# Fitting an antibody to an AraC-type sugar-binding domain

A glutamate sits on a strand among valines and threonines, a negative charge beside a largely uncharged patch. It belongs to our target, an AraC-type arabinose-binding/dimerisation domain-containing protein from Actinomycetes.

Target: MKKTIPLDEGTDLVAKKMVGTGGTPFPRHSASHESVLVMVDGSCTITFPHVVRELQTGDTFIVPAHEVHQVVGTPDFAAVHVMPKNIRFAFTA

Starting antibody Fv: VH: EVQLVQSGAEVKKPGASVKVSCKASGYNSKYRWIHWVRQAPGQGLEWIGGILMLLGAAKYRRKFQGRVTMTADTSTSTVYMELSSLRSEDTAVYYCTRTEYLSGLFILEYWGQGTLVTVSS VL: DVQVTQSPSSLSASVGDRVTITCRSSQSLKTFLSKDRLSWYLHKPGKAPQLLIYGASSRASGVPDRFSGSGSGTDFTLTISSLQPEDFATYYCLQNLNGDYTFGQGTKVEIK

A model of the two together, with the target as the first chain:
């Protein structure tokens, strides 16, 4: 299962909660702006074309703009994702 | 029940390659990182790298970059570590280990039985 | 890269002795959630390593309470309050602050 839950929004920033269970991959995509991923429960792996990161509860990670990536729980996680309000996502097949 | 079973001992000549297998049975093994750790005679434990079976994604300690390749076969729940250009200092017991997540932390909870690789001329 | 250094490299002790082993990290291992990404392992010849302590101070399941861990940030200690015959082994600290793993060089505990 995968979920994105609105948390808060200001003039420039949006915060959302990401929840993944059972190792369900989030869609592979890139974004127009960098964002911040804050791990609050469980663990996940984020993959880029050239690097793989393990993220666990207590990690803070800057997701670079314009780089295709995919997040997968290992097997379950929750994170706070903070991004610019005008961010645009490009999904790949 | 999580269980890691490794392939048997190997004897190799310098310059050859070795491929060690680790079958990881049990719940969630394909969603967990499986790492490789070795101990050479008279030396301490040394982390080599790890692989996430679900994606086939691997990461390696810089010292081993270019000589080690990790692969996975999800249909058999098996990961492989291949070390090339072997030297006598690569003689070691090689362990696979699966991470577990406990109280917000990764630990190396489950270990294979070890595989002795001997490199001799 | 995060380095961890153990002290001493070896020691000899008698059954019943209190044993103290230290581990020092080149940078803080504490997360923003106040957890330390440091664990302690026991390793005997011919056997796989065994987890003793995680999160600097939490005992793993089935580990006798004579084993305790303390410390925070950069300085950590493993204590065996009353050494038993089965406790002679090599002990390792392990850090995984950034998802890469580094073992200390090990401390060999020998029964006198």
């Amino acid at each position: 299962m995968k979920k994105t839950i609105p948390l808060d929004e200001g003039t420039d920033l949006v915060a959302k909660k990401m929840v993944g269970t059972g190792g369900t991959p989030f869609p592979r995509h890139s974004a127009s702006h960098e964002s911040v991923l804050v791990m609050v429960d469980g663990s996940c792996t984020i993959t880029f074309p050239h690097v793989v990161r393990e993220l666990q509860t207590g990690d803070t990670f800057i997701v670079p703009a314009h780089e295709v990536h995919q997040v997968v729980g290992t097997p379950d996680f929750a994170a706070v994702h903070v991004m610019p309000k005008n961010i645009r996502f490009a999904f790949t097949a | 029940e999580v269980q890691l079973v490794q392939s048997g001992a190997e004897v190799k000549k310098p310059g050859a390659s070795v491929k060690v297998s680790c079958k990881a049975s049990g719940y969630n093994s394909k969603y967990r990182w499986i790492h490789w750790v070795r101990q050479a005679p008279g030396q301490g434990l040394e982390w080599i790298g790890g692989i996430l079976m679900l994606l086939g994604a691997a990461k390696y300690r810089r010292k081993f970059q270019g000589r080690v390749t990790m692969t996975a076969d999800t249909s058999t729940s098996t990961v492989y570590m291949e070390l090339s250009s072997l030297r006598s200092e690569d003689t070691a017991v090689y362990y696979c280990t699966r991470t577990e997540y406990l109280s917000g932390l990764f630990i190396l909870e489950y270990w294979g039985q070890g595989t002795l690789v001997t490199v001799s001329s | 890269d995060v380095q961890v250094t153990q002290s001493p490299s070896s020691l000899s002790a008698s059954v019943g002795d209190r044993v103290t082993i230290t581990c020092r990290s080149s940078q803080s291992l504490k997360t923003f959630l106040s957890k330390d990404r440091l664990s302690w392992y026991l390793h005997k010849p011919g056997k796989a390593p065994q987890l003793l302590i995680y999160g600097a101070s939490s005992r793993a399941s089935g580990v006798p309470d004579r084993f305790s861990g303390s410390g925070s940030g950069t300085d950590f200690t493993l204590t065996i309050s009353s050494l038993q015959p089965e406790d002679f082994a090599t002990y390792y600290c392990l850090q995984n602050l950034n998802g890469d793993y580094t073992f200390g060089q090990g401390t060999k505990v020998e029964i006198k």

Every structure and outcome here is computed, and none has been confirmed by experiment. Numbering runs sequentially along each chain. Antibody residues are marked VH or VL, and unmarked residues are the target's.

Initially, the VH loops cover that glutamate, Glu54, along with Thr45, Val52 and Thr74, while VL meets Gln56 through Asp59. Each candidate is made from, and compared with, the baseline, the best design so far.

## VH I107V + VL L33F

VH Ile107 has no lasting target contact, while VL Leu33 rests against Thr57 and Gly58. What happens if the first shrinks and the second becomes aromatic?

The pair is predicted to be harmful and has no reliable placement. Phenylalanine may crowd the target's turn, but neither change is isolated.

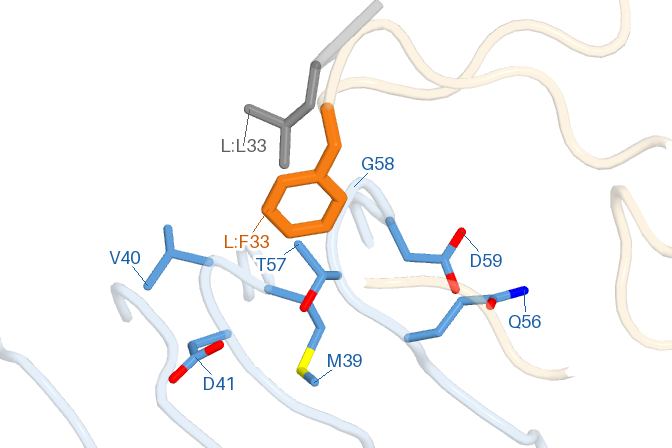
VL L33F is overlaid on the baseline pose near target Thr57 and Gly58, with the old side chain gray, the new orange and target residues blue. These views use one predicted model apiece and draw its polar contacts as dashes; the text counts only contacts that most of the models share.

## VH Y31I

VH Tyr31 lies against Gly23 and Pro75. Can isoleucine stand in?

The change is computed to be unfavorable, leaving the docking uncertain. In these surroundings, the ring may span the two target loops better.

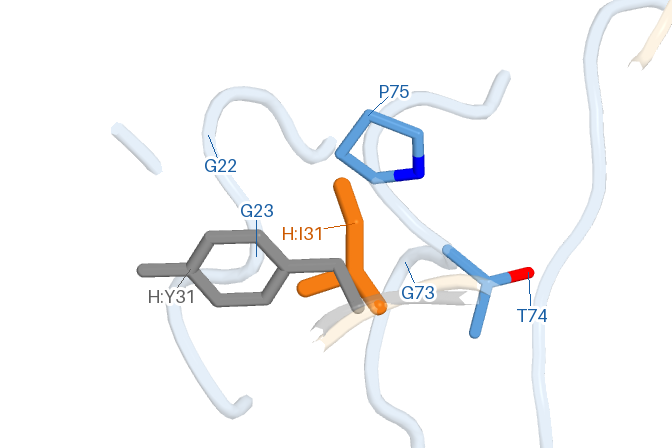
VH Y31I is overlaid on the baseline pose near target Gly23 and Pro75.

## VH W33I

VH Trp33 hydrogen-bonds to Thr45 and covers Val52 and Glu54. Will a smaller hydrophobe do?

This candidate is inferior by the score and cannot be placed reliably. Isoleucine lacks the indole's hydrogen-bond donor and breadth, losses that presumably go uncompensated here.

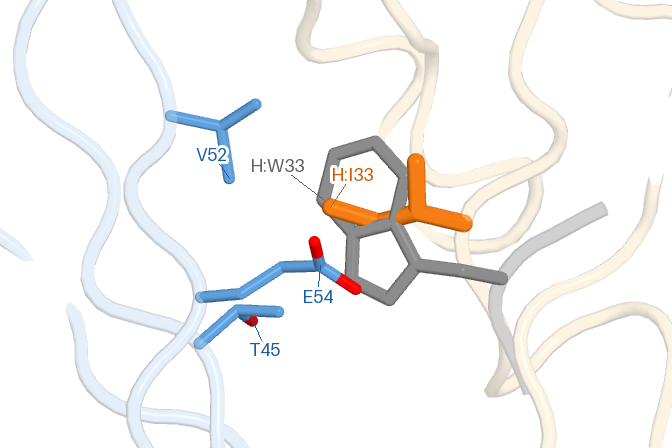
VH W33I is shown with target Thr45, Val52 and Glu54.

## VH H35L + VL N98D

VH His35 grazes Glu54, and VL Asn98 grazes Arg53. Does changing such marginal contacts matter?

Together the changes are predicted to be harmful. No dependable complex emerges, and the faint original contacts do not explain why.

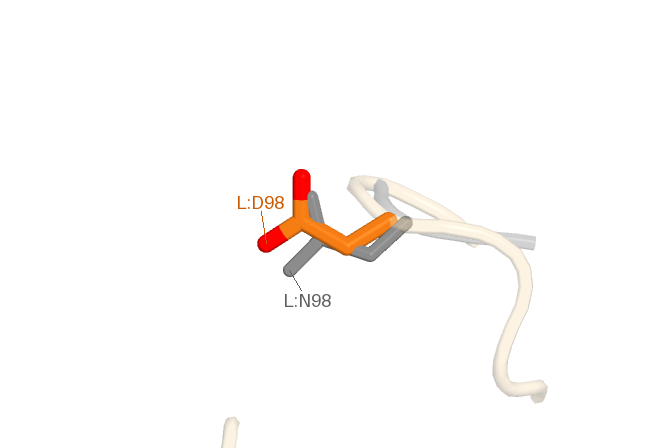
VL N98D is overlaid on the baseline pose, with no target residue close enough to draw.

## VH Y31V + W33I + L105V

VH Tyr31 meets Gly23 and Pro75, VH Trp33 meets Thr45, Val52 and Glu54, and VH Leu105 brushes Gln56. What if all three shrink?

The combination is superior by the score and becomes the baseline. VH Val31 keeps Pro75, VH Ile33 keeps its partners without the hydrogen bond, and VH Val105 remains peripheral. VH Leu54 now reaches Val72 and VH Leu55 reaches Thr47 and Gln70, although VH Lys59 loses its salt bridge to Glu54.

Since VH W33I alone is unfavorable, context matters. Perhaps trimming these side chains together lets neighboring CDR-H2 settle against the strands.

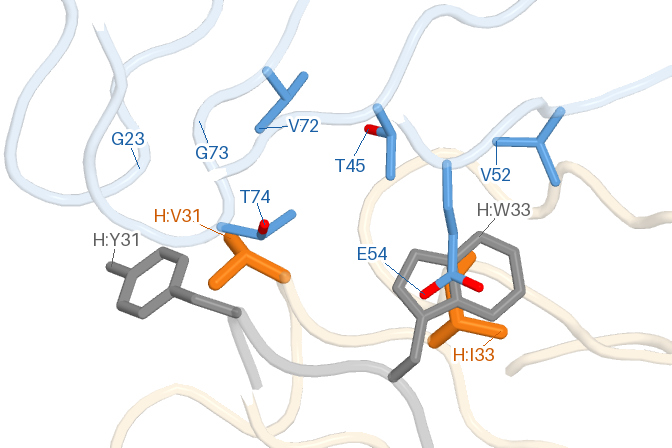
VH Y31V + W33I is shown with target Gly23, Thr45, Val52 and Glu54.

## VH L52F + VH L54K + VL N98G

VH Leu52 and VH Leu54 touch Val52 and Val72 respectively, while the VL Asn98 backbone hydrogen-bonds to Arg53. How do a ring, a charge and a glycine fare?

They are computed to be strongly unfavorable, with no trustworthy pose. Bulk or charge may disrupt the leucine-valine packing, though glycine could also loosen CDR-L3.

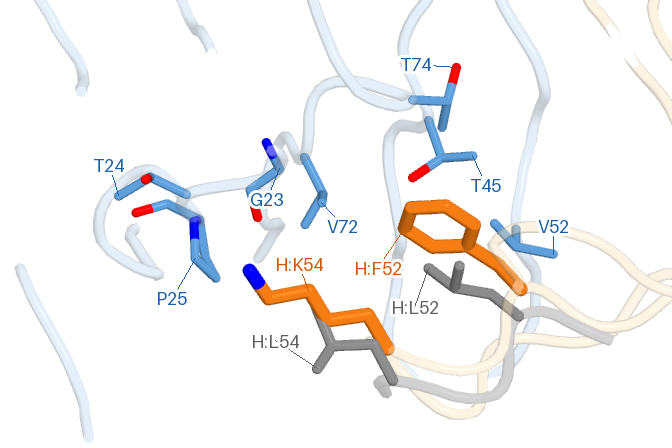
VH L52F + L54K is overlaid on the baseline pose near target Val52 and Val72.

## VH V31S + V105T

VH Val31 contacts Pro75, and VH Val105 skims Gln56. Can small polar residues replace them?

This pair is far inferior by the score, and its placement is unresolved. Losing nonpolar contact with proline is a plausible cause, but threonine may contribute.

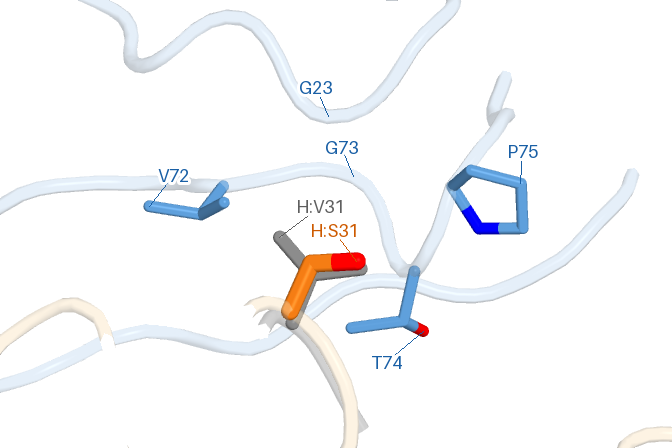
VH V31S is shown with target Val72 and Pro75.

## VH F106H + VL N98Y

VH Phe106 nestles among Ser43, Glu54, Leu55 and Gln56, and VL Asn98 bonds through its backbone to Arg53. What do histidine and tyrosine bring?

The pair is predicted to be harmless but no better, so the baseline stays. VH His106 retains most of the packing and a backbone bond to Gln56, adding a hydrogen bond to Ser43. VL Tyr98 loses Arg53 and only brushes Glu54. Gains and losses may cancel.

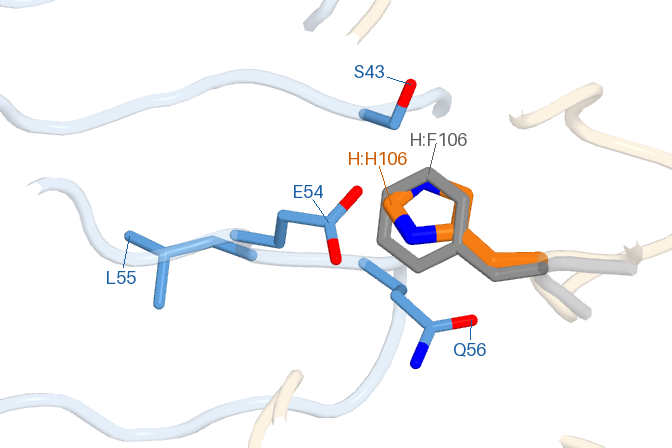
VH F106H is shown with target Ser43, Glu54 and Gln56.

## VH L52K + VH K59G + VL Y101P

VH Leu52 touches Val52, VH Lys59 touches Val51, and VL Tyr101 hydrogen-bonds to Glu54. What follows from replacing all three?

The result is predicted to be very harmful, with no settled docking. Lysine brings charge to a nonpolar contact, glycine removes packing, and proline cannot donate a hydrogen bond; any could be responsible.

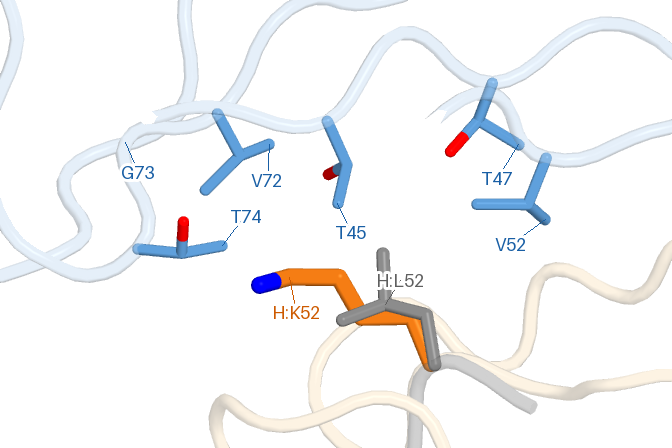
VH L52K is shown with target Thr45, Val52 and Val72.

## VL Y101R

VL Tyr101 offers its hydroxyl to Glu54. How does arginine compare?

This change is predicted to be helpful and is carried forward. VL Arg101 forms a salt bridge with Glu54, and VL Ser34 gains a hydrogen bond to the Thr57 backbone. Pairing the carboxylate with a positive charge is the likely advantage.

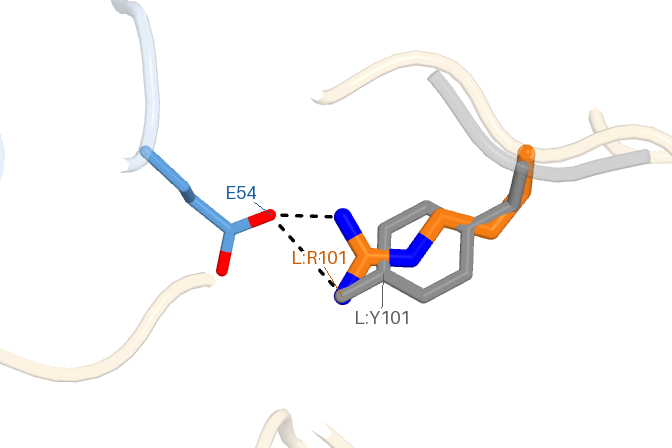
VL Y101R is shown with target Glu54.

## VH F106T + VL R37W + VL G99A

VH Phe106 covers Ser43 and Glu54 through Gln56. VL Arg37 contacts Gln56, bonds to the Thr57 backbone and pairs with Asp59, while VL Gly99 skims Arg53 and Glu54. Can threonine, tryptophan and alanine take over?

The trio is computed to be highly unfavorable and yields no credible pose. Removing both the VH ring and the VL charge probably undermines contact around Gln56.

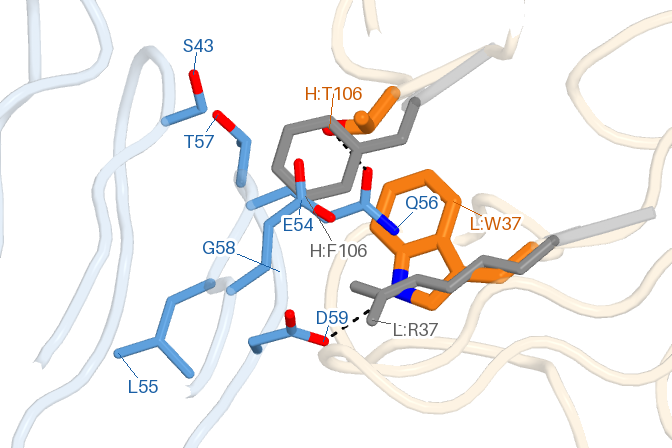
VH F106T + VL R37W is shown with target Ser43, Gln56 and Asp59.

## VH Y101H

VH Tyr101 lies against Gly42, Ser43 and Gln56, hydrogen-bonding to Gly42 and Thr57. Does a smaller ring make a difference?

By the score it is about level, and tyrosine stays. VH His101 still touches Gly42 and Ser43 but lacks the hydrogen bonds, suggesting that they bring little net benefit.

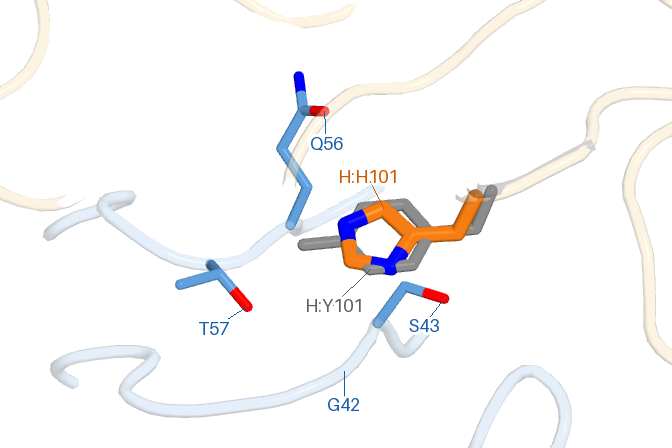
VH Y101H is shown with target Gly42, Ser43 and Thr57.

## VL S34D + R37S

VL Ser34 and VL Arg37 both bond to the Thr57 backbone, and the arginine pairs with Asp59. What if this loop becomes more negative?

The candidate is inferior by the score. VL Asp34 makes no persistent contact, and VL Ser37 only hydrogen-bonds to Gln56. The missing salt bridge and backbone bonds probably outweigh that gain.

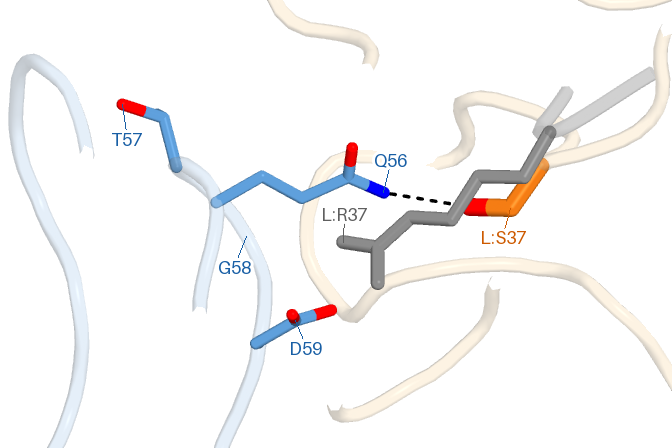
VL R37S is shown with target Gln56, Thr57 and Asp59.

## VH L52V + L54Y + T99H

VH Leu52 and VH Leu54 meet Val52 and Val72, while VH Thr99 hydrogen-bonds to Glu54. How does the site take to different shapes here?

These changes are predicted to be very harmful, leaving no clear pose. Valine may fall short, or either new ring may crowd the interface.

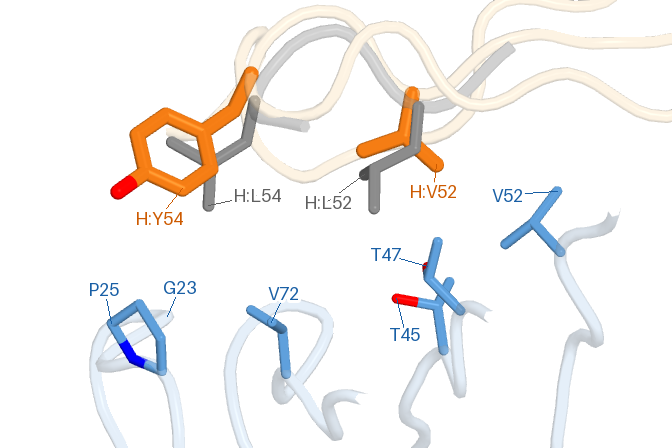
VH L52V + L54Y is shown with target Val52 and Val72.

## VH R32F + Y101N

VH Arg32 hydrogen-bonds to the Thr74 backbone, and VH Tyr101 to Gly42 and Thr57. What if one position gains a ring while the other loses one?

The exchange is computed to be favorable and becomes the baseline. VH Phe32 lies over Thr74 and Pro75, while VH Asn101 bonds to Ser43 and the Thr74 backbone. Backbone-to-backbone bonds now join VH Ala58 to Val52 and VH Gly104 to Thr57, although VH His35 and VH Thr99 lose their bonds to Glu54.

The changes may cooperate, with asparagine taking over arginine's polar role as phenylalanine adds packing.

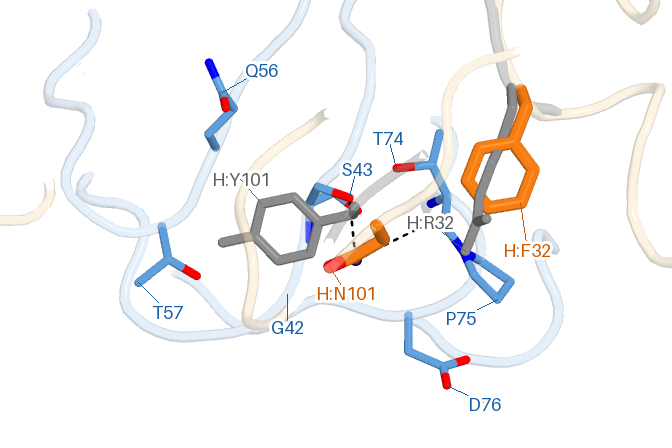
VH R32F + Y101N is shown with target Ser43, Thr74 and Pro75.

## VH N101F + VH G104S + VL L33G

VH Asn101 links Ser43 and Thr74, VH Gly104 bonds to Thr57, and VL Leu33 covers Thr57 and Gly58. Are these roles replaceable?

The candidate is far inferior by the score and lacks a reliable placement. Rings fit at VH position 101 in earlier designs, so lost bonds and packing seem likelier causes than bulk alone.

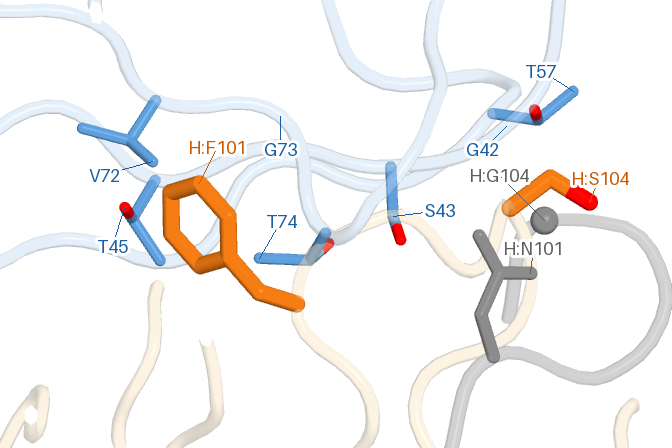
VH N101F + G104S is overlaid on the baseline pose near target Ser43, Thr57 and Thr74.

## VH L52N + K59V

VH Leu52 rests on Val52, and VH Lys59 on Val51. What if the first turns polar and the second nonpolar?

This pair is computed to be strongly unfavorable. VH Asn52 hydrogen-bonds to Thr45 and VH Val59 touches Val51 and Val52, but VH Val31 and VH Leu54 lose Val72, and VH Leu55 loses Gln70. The new contacts apparently cannot repay that lost packing.

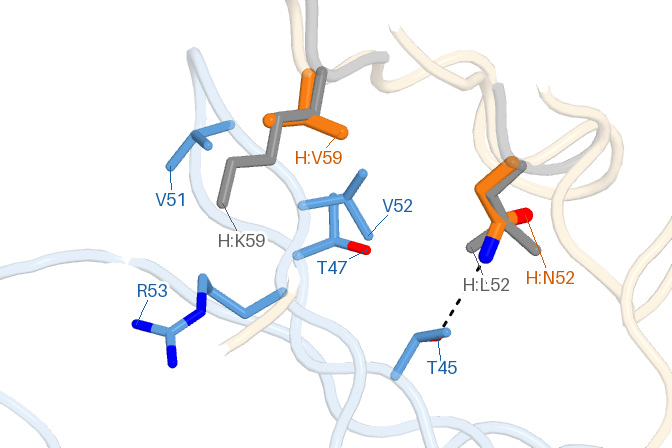
VH L52N + K59V is shown with target Thr45, Val51 and Val52.

## The resulting design and the target's preferences

The best design carries VH Y31V + R32F + W33I + Y101N + L105V and VL Y101R. It is far superior to the start by the score, with a confidently predicted interface.

Final design: VH: EVQLVQSGAEVKKPGASVKVSCKASGYNSKVFIIHWVRQAPGQGLEWIGGILMLLGAAKYRRKFQGRVTMTADTSTSTVYMELSSLRSEDTAVYYCTRTENLSGVFILEYWGQGTLVTVSS VL: DVQVTQSPSSLSASVGDRVTITCRSSQSLKTFLSKDRLSWYLHKPGKAPQLLIYGASSRASGVPDRFSGSGSGTDFTLTISSLQPEDFATYYCLQNLNGDRTFGQGTKVEIK

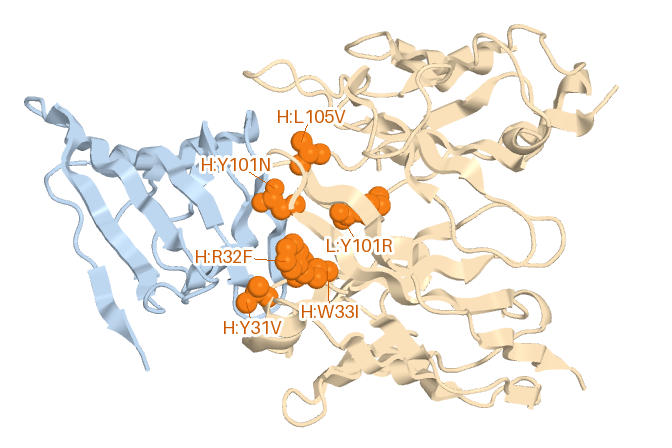
The whole final complex shows the target in pale blue, the antibody in pale orange and side chains differing from the start as orange spheres.

The predictions favor moderate-sized aliphatic side chains at VH positions 31, 33, 52, 54 and 55, fitted as a group over Thr45, Thr47, Val52 and Val72. They also favor VH Phe32 on Thr74 and Pro75 together with VH Asn101 as a hydrogen-bond partner, and a ring at VH position 106 beside Gln56.

From VL, the preferred arrangement gives each acid a positive partner: VL Arg101 for Glu54, supported by an isolated change, and VL Arg37 for Asp59, supported only by combined ones. VL Phe32 and VL Leu33 supply nonpolar cover around Gly58.

The predictions discourage combinations that put polar or charged groups into the hydrophobic VH patch, replace VH Leu52 or remove VL Arg37. They also caution against judging a change apart from its neighbors, since one that is unfavorable alone can belong to a favorable set.